# Mutating an antibody against a PaaI family thioesterase

The target was a bacterial PaaI family thioesterase. Its binding site combined loops rich in aspartate and glutamate, part of a helix, and strands bearing both hydrophobic and charged side chains.

Target sequence: MENPSLPDLENWNPGADPLMQTMGFVRLLATDPEEGRACVEFEAKRHQCHSGNVIQGGFVTGWIDNAMATAVLLKTDFERVVMSLEIKVSFYRATNPGRVVAEGWVERIGKRTAFTAGLLRTPEGEILARATSTIMLGSAGK

Starting antibody Fv: VH: QVQLVQSGAEVKKPGASVKVSCKAFGYTSTKYYIHWVRQAPGQGLEWVGWIYPKNGKTNYAQKFQGRVTMTRDTSISTAYMELSRLRSDDTAVYYCARRNGRSLGLAIWGQGTMVTVSS VL: DIQMTQSPSSVSASVGDRVTIACRASESVGYKLNWYQQRPGKAPQLLIYAADRLHSGVPSRFSGSGSGTDFTLTINSLQPEDFATYYCQQYNSSPQTFGGGTKLEIK

Modelled complex:
Amino acid sequence: MENPSLPDLENWNPGADPLMQTMGFVRLLATDPEEGRACVEFEAKRHQCHSGNVIQGGFVTGWIDNAMATAVLLKTDFERVVMSLEIKVSFYRATNPGRVVAEGWVERIGKRTAFTAGLLRTPEGEILARATSTIMLGSAGK
Amino acid sequence: QVQLVQSGAEVKKPGASVKVSCKAFGYTSTKYYIHWVRQAPGQGLEWVGWIYPKNGKTNYAQKFQGRVTMTRDTSISTAYMELSRLRSDDTAVYYCARRNGRSLGLAIWGQGTMVTVSS
Amino acid sequence: DIQMTQSPSSVSASVGDRVTIACRASESVGYKLNWYQQRPGKAPQLLIYAADRLHSGVPSRFSGSGSGTDFTLTINSLQPEDFATYYCQQYNSSPQTFGGGTKLEIK
């Protein structure tokens, strides 16, 4: 397993990753490596709806999971491998196609485990879902 | 609040070196890249490079590779940029700058250090 | 290196005018484009990051748009304090590069 160092967060390009492209990554809105917090903008697309104009909960979960994992990567300076063990999501409102913002932050971090929280909101600030996650921290090989 | 304070103006002869300091106030984190940007009189902005204080890793614009050395002393929250083999076209204001953690641009700038290279 | 071309290099305008400044990258930079304002004798100040996000405390008369290679800074209802030089900056790849600047002067 490779853990390449991130030489400059301003040059970091998650959008080059095919997985992030599939998730609809648009851009990073905020990164805070001291606190372990991230805000990531995604485009929710119609083909991600399970019925009519309602986005499937799996995509909502994936967006928040990305932000929570990113928060841990920032907090650990990309020196640890992060693997989600548990993700719990509460869906407050339907998510519709359009821009959405996923926020994630570290609430507690130990030697082997990080506990995170996150949310999905509209650009205007309406909260659509909230999540928590337990993340296992592995050693980077290099 | 968060502030970057740079060392004073320098006058140097061609062939000499200059070392500019950038002291951080209002935070102690080593996880914010310090960028160096220069501006010759009447000219635009030119990126020199960055240093990551946590591990001392650097990234220099190719133009300065071999002449610039960026270092830091985390015990006094200070970053340094040293430029060697100075020439008259190195005359510029040298700025240090960083992001503020909530935006992805250089939001916090030092006051600038004028370096004049003259025979 | 990614070249950043700004146009116009200078513009004369009056208080209350709407001014548009263009920035073109020699290859795509996605949304990784910042705008700065610099007053004479002062350090640059961040206006816009990520192409269209206003930095904290920047008046809403400033706006950014674009992605990829073509970007625009717009100032609606120009104020006396807006007469300055404006720079775009890409941060998509090293070396990070600035445009040549656009000087905004009072008419």

Every structure and binding change here was predicted by computation, and none was measured. Antibody residues carry HC or LC for the heavy or light chain and are numbered sequentially along each, while residues without a chain label are the target's. Each variant was built on and compared with the template, the best design up to that point.

## Variant 1: HC G105N

HC G105N was predicted to be highly unfavorable for binding. HC Gly105, in CDR-H3, had made no stable contact with the target, yet with asparagine the antibody could not be placed reliably. The loop may have needed glycine's small size or flexible backbone. The starting design remained the template.

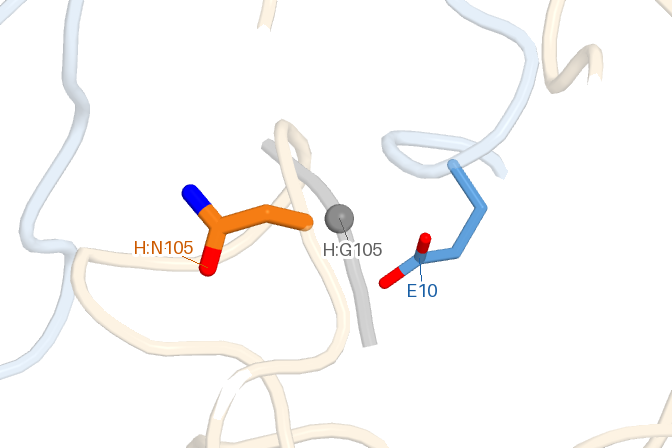
HC G105N is shown near target Glu10, with the old side chain gray, the new one orange and the target blue. Dashes in these pictures mark polar contacts in a single prediction; the text follows the consensus of the predictions, so the two can differ.

## Variant 2: HC G101R

In the model, HC G101R appeared to leave the antibody far worse at binding. HC Gly101 had only grazed Thr31 and Asp32, and the variant had no dependable binding geometry. Arginine might seem a natural partner for Asp32, but there was probably too little room. It was dropped.

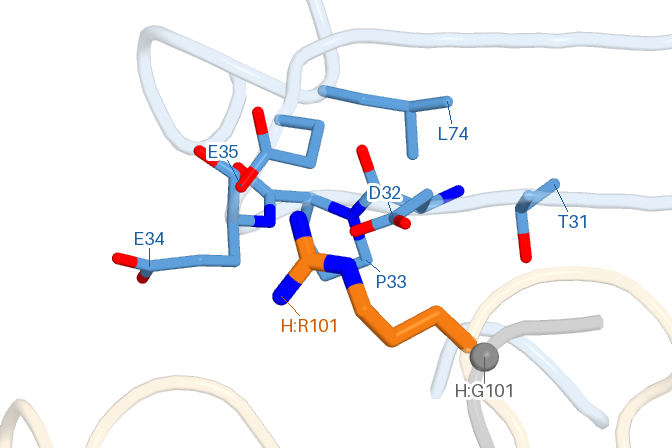
HC G101R is overlaid on the template's pose, near target Thr31, Asp32 and Glu34.

## Variant 3: HC Y52R + LC A50I

Relative to the template, HC Y52R + LC A50I seemed to leave predicted complex formation essentially unaffected. HC Tyr52 had packed against Asp77 and hydrogen-bonded to it, whereas arginine formed a salt bridge. LC Ile50 kept alanine's backbone hydrogen bond to Arg27 and added contact with Leu29. Nearby, HC Tyr33 lost a hydrogen bond to the Pro7 backbone and gained one to Asp8. The mutations may have been neutral or may have canceled out, and neither was kept.

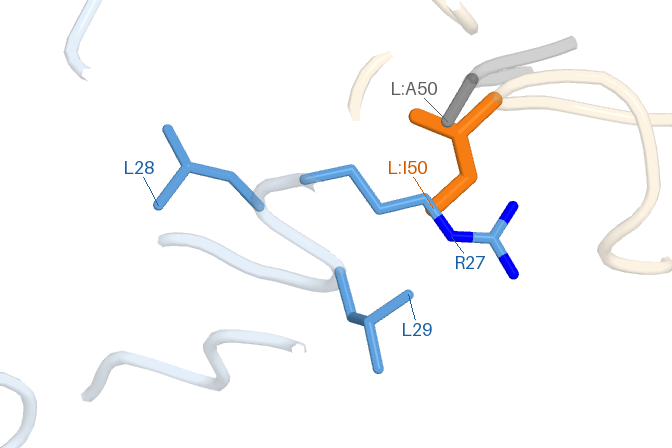
LC A50I is shown with target Arg27, Leu28 and Leu29.

## Variant 4: HC R99N

Much weaker binding was computed for HC R99N. HC Arg99, in CDR-H3, had lain against Glu10 and formed a salt bridge with it. The shorter, neutral asparagine made no lasting contact, suggesting that this charge pair was an anchor. Arginine stayed.

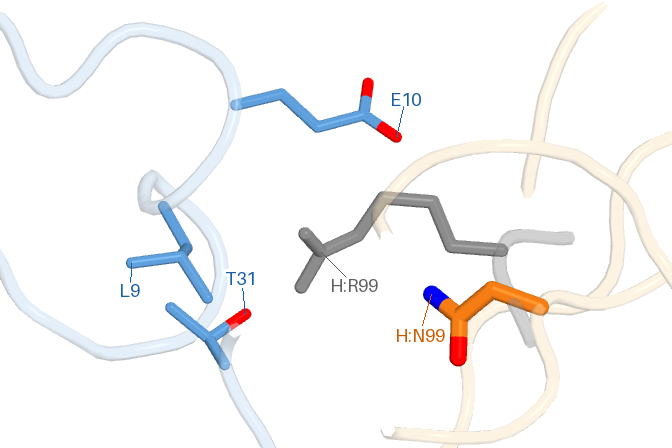
HC R99N is shown with target Leu9, Glu10 and Thr31.

## Variant 5: HC L106N + LC D52R

With HC L106N + LC D52R, the antibody was predicted to bind far more loosely. LC Asp52 had formed a salt bridge with Arg27, while HC Leu106 had no consistent target contact. The variant gave no trustworthy pose. Repulsion from Arg27, disturbed packing inside the antibody, or both could have been responsible, and the pair was discarded.

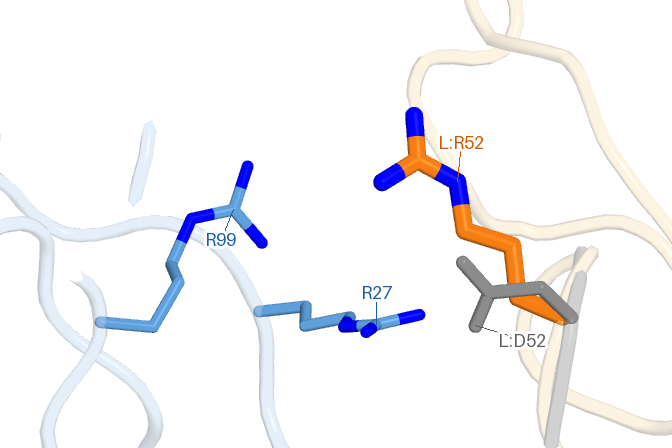
LC D52R is overlaid on the template's pose, beside the target's Arg27 and Arg99.

## Variant 6: HC Y52K

Next came HC Y52K, which raised predicted affinity over the template. Lysine replaced tyrosine's hydrogen bond and packing at Asp77 with a salt bridge, although HC Tyr33 lost its bond to the Pro7 backbone. HC Lys54 already paired with Asp77 and Glu79, so this acidic patch apparently had room for another positive charge from CDR-H2. Arginine had made the same bridge in variant 3, where the accompanying mutation may have hidden a benefit. This variant became the template.

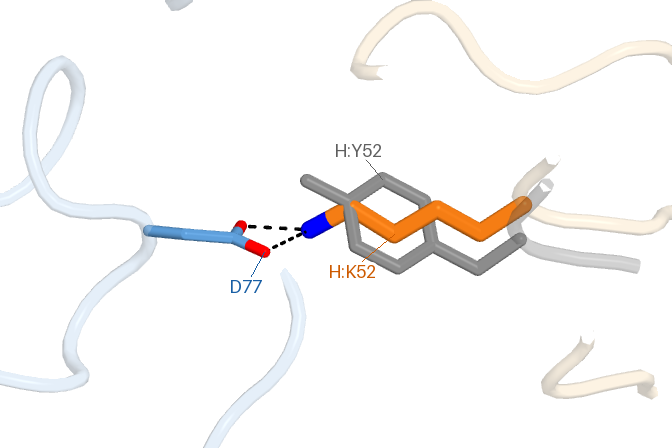
HC Y52K is shown with target Asp77.

## Variant 7: LC R53Y

The prediction for LC R53Y was favorable. LC Arg53 had rested against Leu29. Tyrosine kept that contact, packed against Arg27 and hydrogen-bonded to Glu41. A neutral ring with a polar tip plausibly suited this mixed surface better than a positive charge near Arg27. Elsewhere, HC Tyr27 gained packing with Glu34 and a hydrogen bond to Glu35, while HC Tyr32 lost contact with Glu34. The mutation was carried forward.

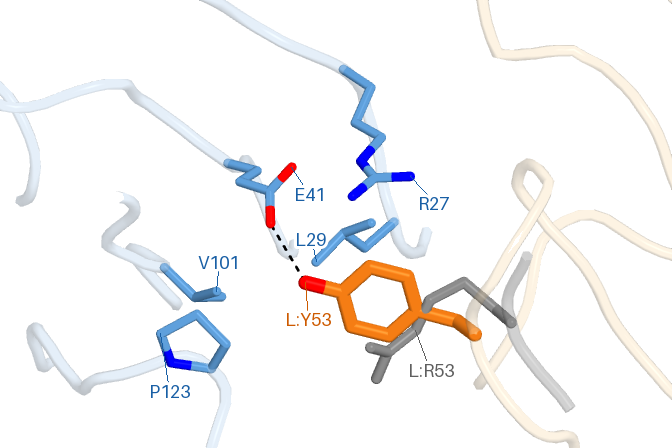
LC R53Y is shown with target Arg27, Leu29 and Glu41.

## Variant 8: HC G101S

As modelled, HC G101S appeared to make the antibody a poorer binder. Glycine had brushed Ala30, Thr31 and Asp32, while serine pressed against Asp32. HC Tyr32 regained Glu34, but HC Tyr27 lost its contacts with Glu34 and Glu35. Even a small side chain may have shifted the fit along this target loop, and the template was retained.

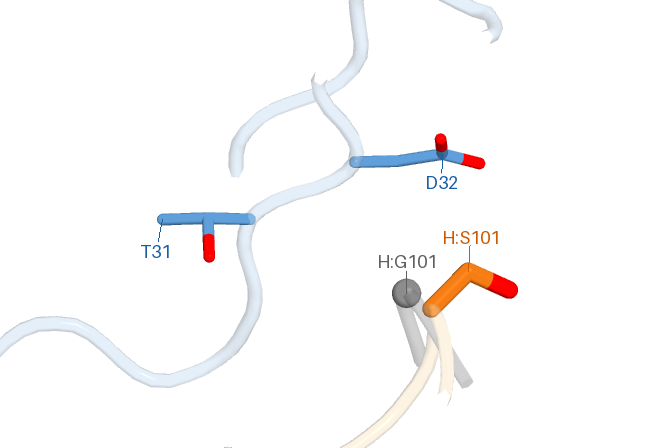
HC G101S is shown with target Thr31 and Asp32.

## Variant 9: LC K32R + LC Y91W

Compared with the template, LC K32R + LC Y91W seemed to favor complex formation in the model. LC Arg32 preserved lysine's hydrogen bond to the Trp12 backbone and added packing and a hydrogen bond with Asn13. LC Tyr91 had scarcely reached Glu10, whereas tryptophan lay against both Glu10 and Asn11. The larger side chains probably covered this loop more fully, though neither was tested alone. Both joined the template.

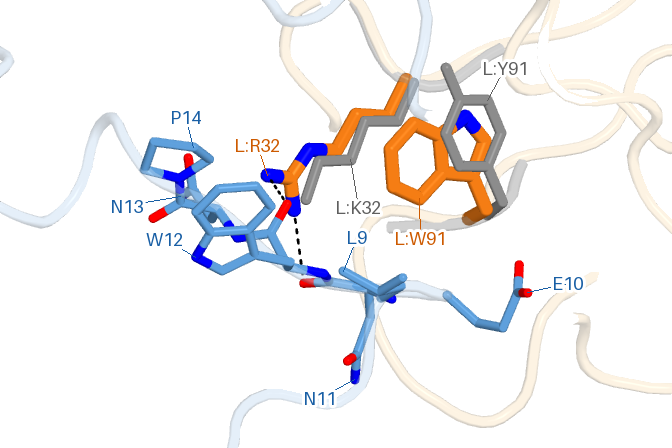
LC K32R + LC Y91W is shown with target Glu10, Asn11, Trp12 and Asn13.

## Variant 10: HC G101S

On the updated template, HC G101S gave weaker computed binding. Serine again replaced glycine's glancing contacts with packing against Asp32, and HC Tyr27 again lost Glu34 and Glu35. New contacts from HC Tyr32 to Glu34 and from LC Gln96 to Glu10 evidently did not compensate, so glycine stayed.

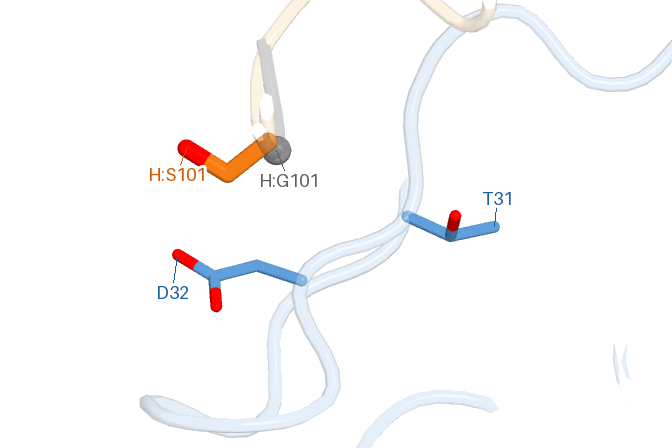
HC G101S is shown beside target Thr31 and Asp32.

## Variant 11: HC R99E + LC N92S

As for HC R99E + LC N92S, the antibody was expected to bind much more loosely. HC Arg99 had held Glu10 through packing and a salt bridge and had hydrogen-bonded to the Leu9 backbone. Glutamate merely skimmed Leu9. LC N92S traded a faint contact with Asn11 for one with Glu10, and HC Tyr27 lost Glu34 and Glu35. Given variant 4, the charge reversal was the likelier cause. Neither mutation was kept.

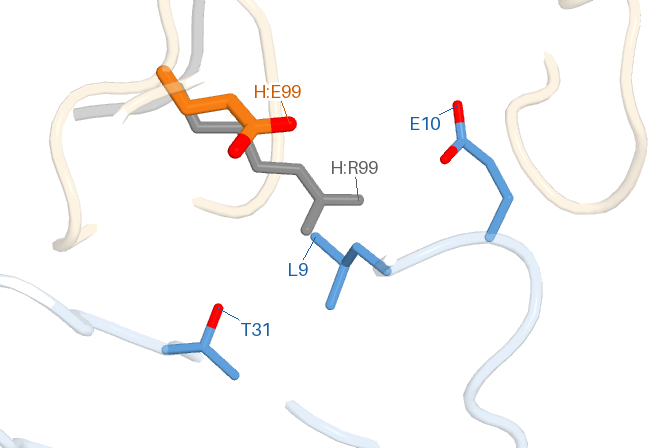
HC R99E is shown with target Leu9, Glu10 and Thr31.

## Variant 12: LC A50L

LC A50L lowered predicted affinity relative to the template. Leucine retained the backbone hydrogen bond to Arg27 and added packing with Leu29, while HC Tyr27 lost its packing with Glu35. These contacts did not clearly explain the decline, though extra bulk may have altered how the antibody sat. Alanine was retained.

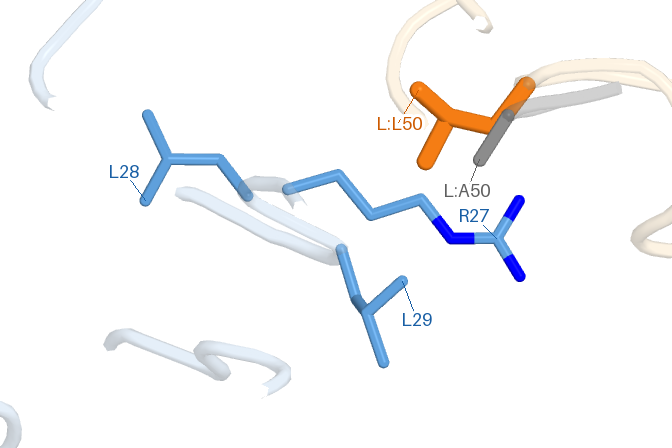
LC A50L is shown with target Arg27, Leu28 and Leu29.

## Variant 13: HC K31R

HC K31R had no appreciable predicted effect. Both side chains packed against Pro33 and hydrogen-bonded to the backbones of Pro33 and Lys75, so either long, basic residue apparently served. LC Tyr53 gained packing with Glu41, but the template stayed as it was.

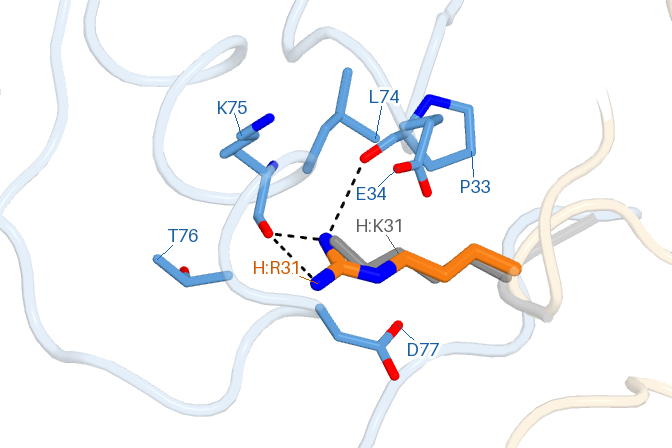
HC K31R is shown with target Pro33 and Lys75 and their neighbors.

## Variant 14: HC H35Y + HC S103D

In the model, HC H35Y + HC S103D appeared to leave the antibody worse at binding. Tyrosine reproduced histidine's packing and hydrogen bond with Glu10, and aspartate, like serine, only brushed Leu29 and Ala30. Farther away, HC Tyr27 lost Glu34 and Glu35. The local contacts did not reveal which mutation was responsible, and both were dropped.

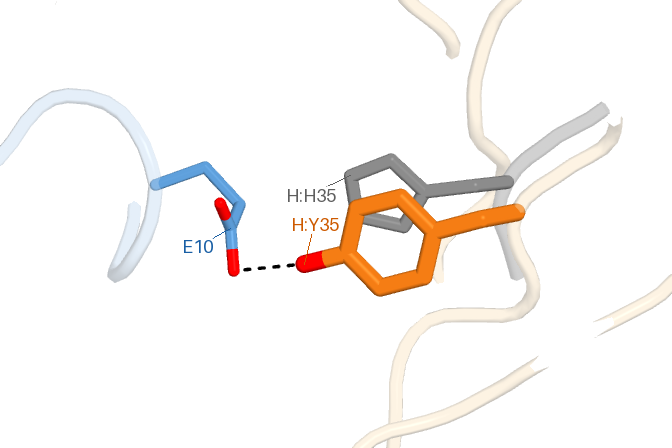
HC H35Y is shown with target Glu10.

## Variant 15: HC R102V + LC A50Y

Relative to the template, HC R102V + LC A50Y seemed to strongly disfavor predicted complex formation. HC Arg102 had lightly touched Leu29 and Ala30, whereas valine made a backbone-to-backbone hydrogen bond with Thr31. LC Tyr50 kept the bond to Arg27, packed against Arg27 and Leu28, and hydrogen-bonded to the Leu28 backbone. However, HC Tyr27 lost Glu35 and HC Tyr32 lost its bond to Asp32. The local gains may have come at the expense of CDR-H1's fit. The pair was not kept.

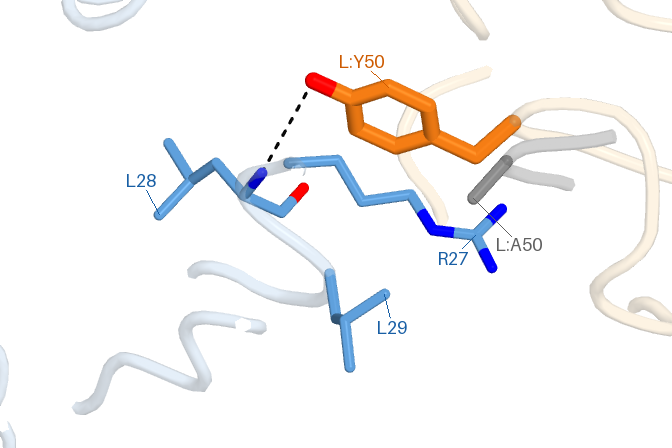
LC A50Y is shown with target Arg27, Leu28 and Leu29.

## The final design: HC Y52K + LC K32R + LC R53Y + LC Y91W

Variant 9 was the best design overall, with far better predicted binding than the starting antibody.

Final sequence: VH: QVQLVQSGAEVKKPGASVKVSCKAFGYTSTKYYIHWVRQAPGQGLEWVGWIKPKNGKTNYAQKFQGRVTMTRDTSISTAYMELSRLRSDDTAVYYCARRNGRSLGLAIWGQGTMVTVSS VL: DIQMTQSPSSVSASVGDRVTIACRASESVGYRLNWYQQRPGKAPQLLIYAADYLHSGVPSRFSGSGSGTDFTLTINSLQPEDFATYYCQQWNSSPQTFGGGTKLEIK

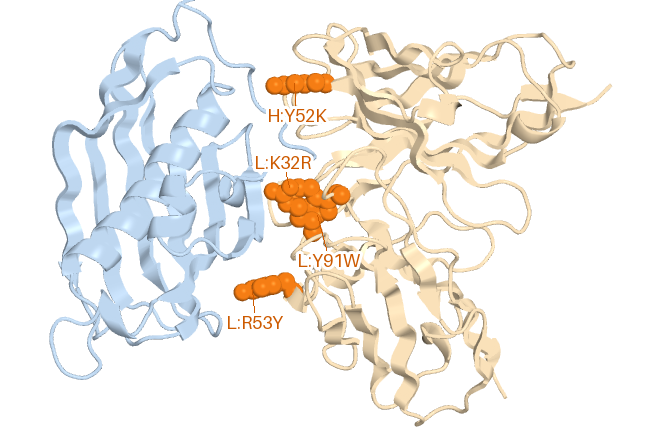
The final complex is shown with the target pale blue, the antibody pale orange and the mutated side chains as orange spheres.

## What this target wants from a binder

The predictions favored long, positive side chains facing the target's acidic loops: HC Arg99 at Glu10, HC Lys52 and HC Lys54 at Asp77, and HC Lys57 at Asp8. HC Tyr33, HC His35 and HC Trp50 added ring contacts from Asp8 to Glu10, and the pairing of LC Trp91 with LC Arg32 extended coverage to Asn13. CDR-H1 hydrogen-bonded along Asp32 to Glu35, with lysine or arginine serving equally at HC position 31.

On the strands, the favored surface was mixed. LC Asp52 paired with Arg27, LC Tyr53 spanned Arg27, Leu29 and Glu41, and HC Leu104 supplied hydrophobic packing against Leu28 and Leu29.

The predictions argued against replacing HC Arg99, HC Gly101 or HC Gly105, and no variant with a larger residue at LC position 50 came out ahead. Several variants with weaker predicted binding gained contacts locally while losing them in CDR-H1, so a new contact was best judged alongside its effect on the rest of the interface.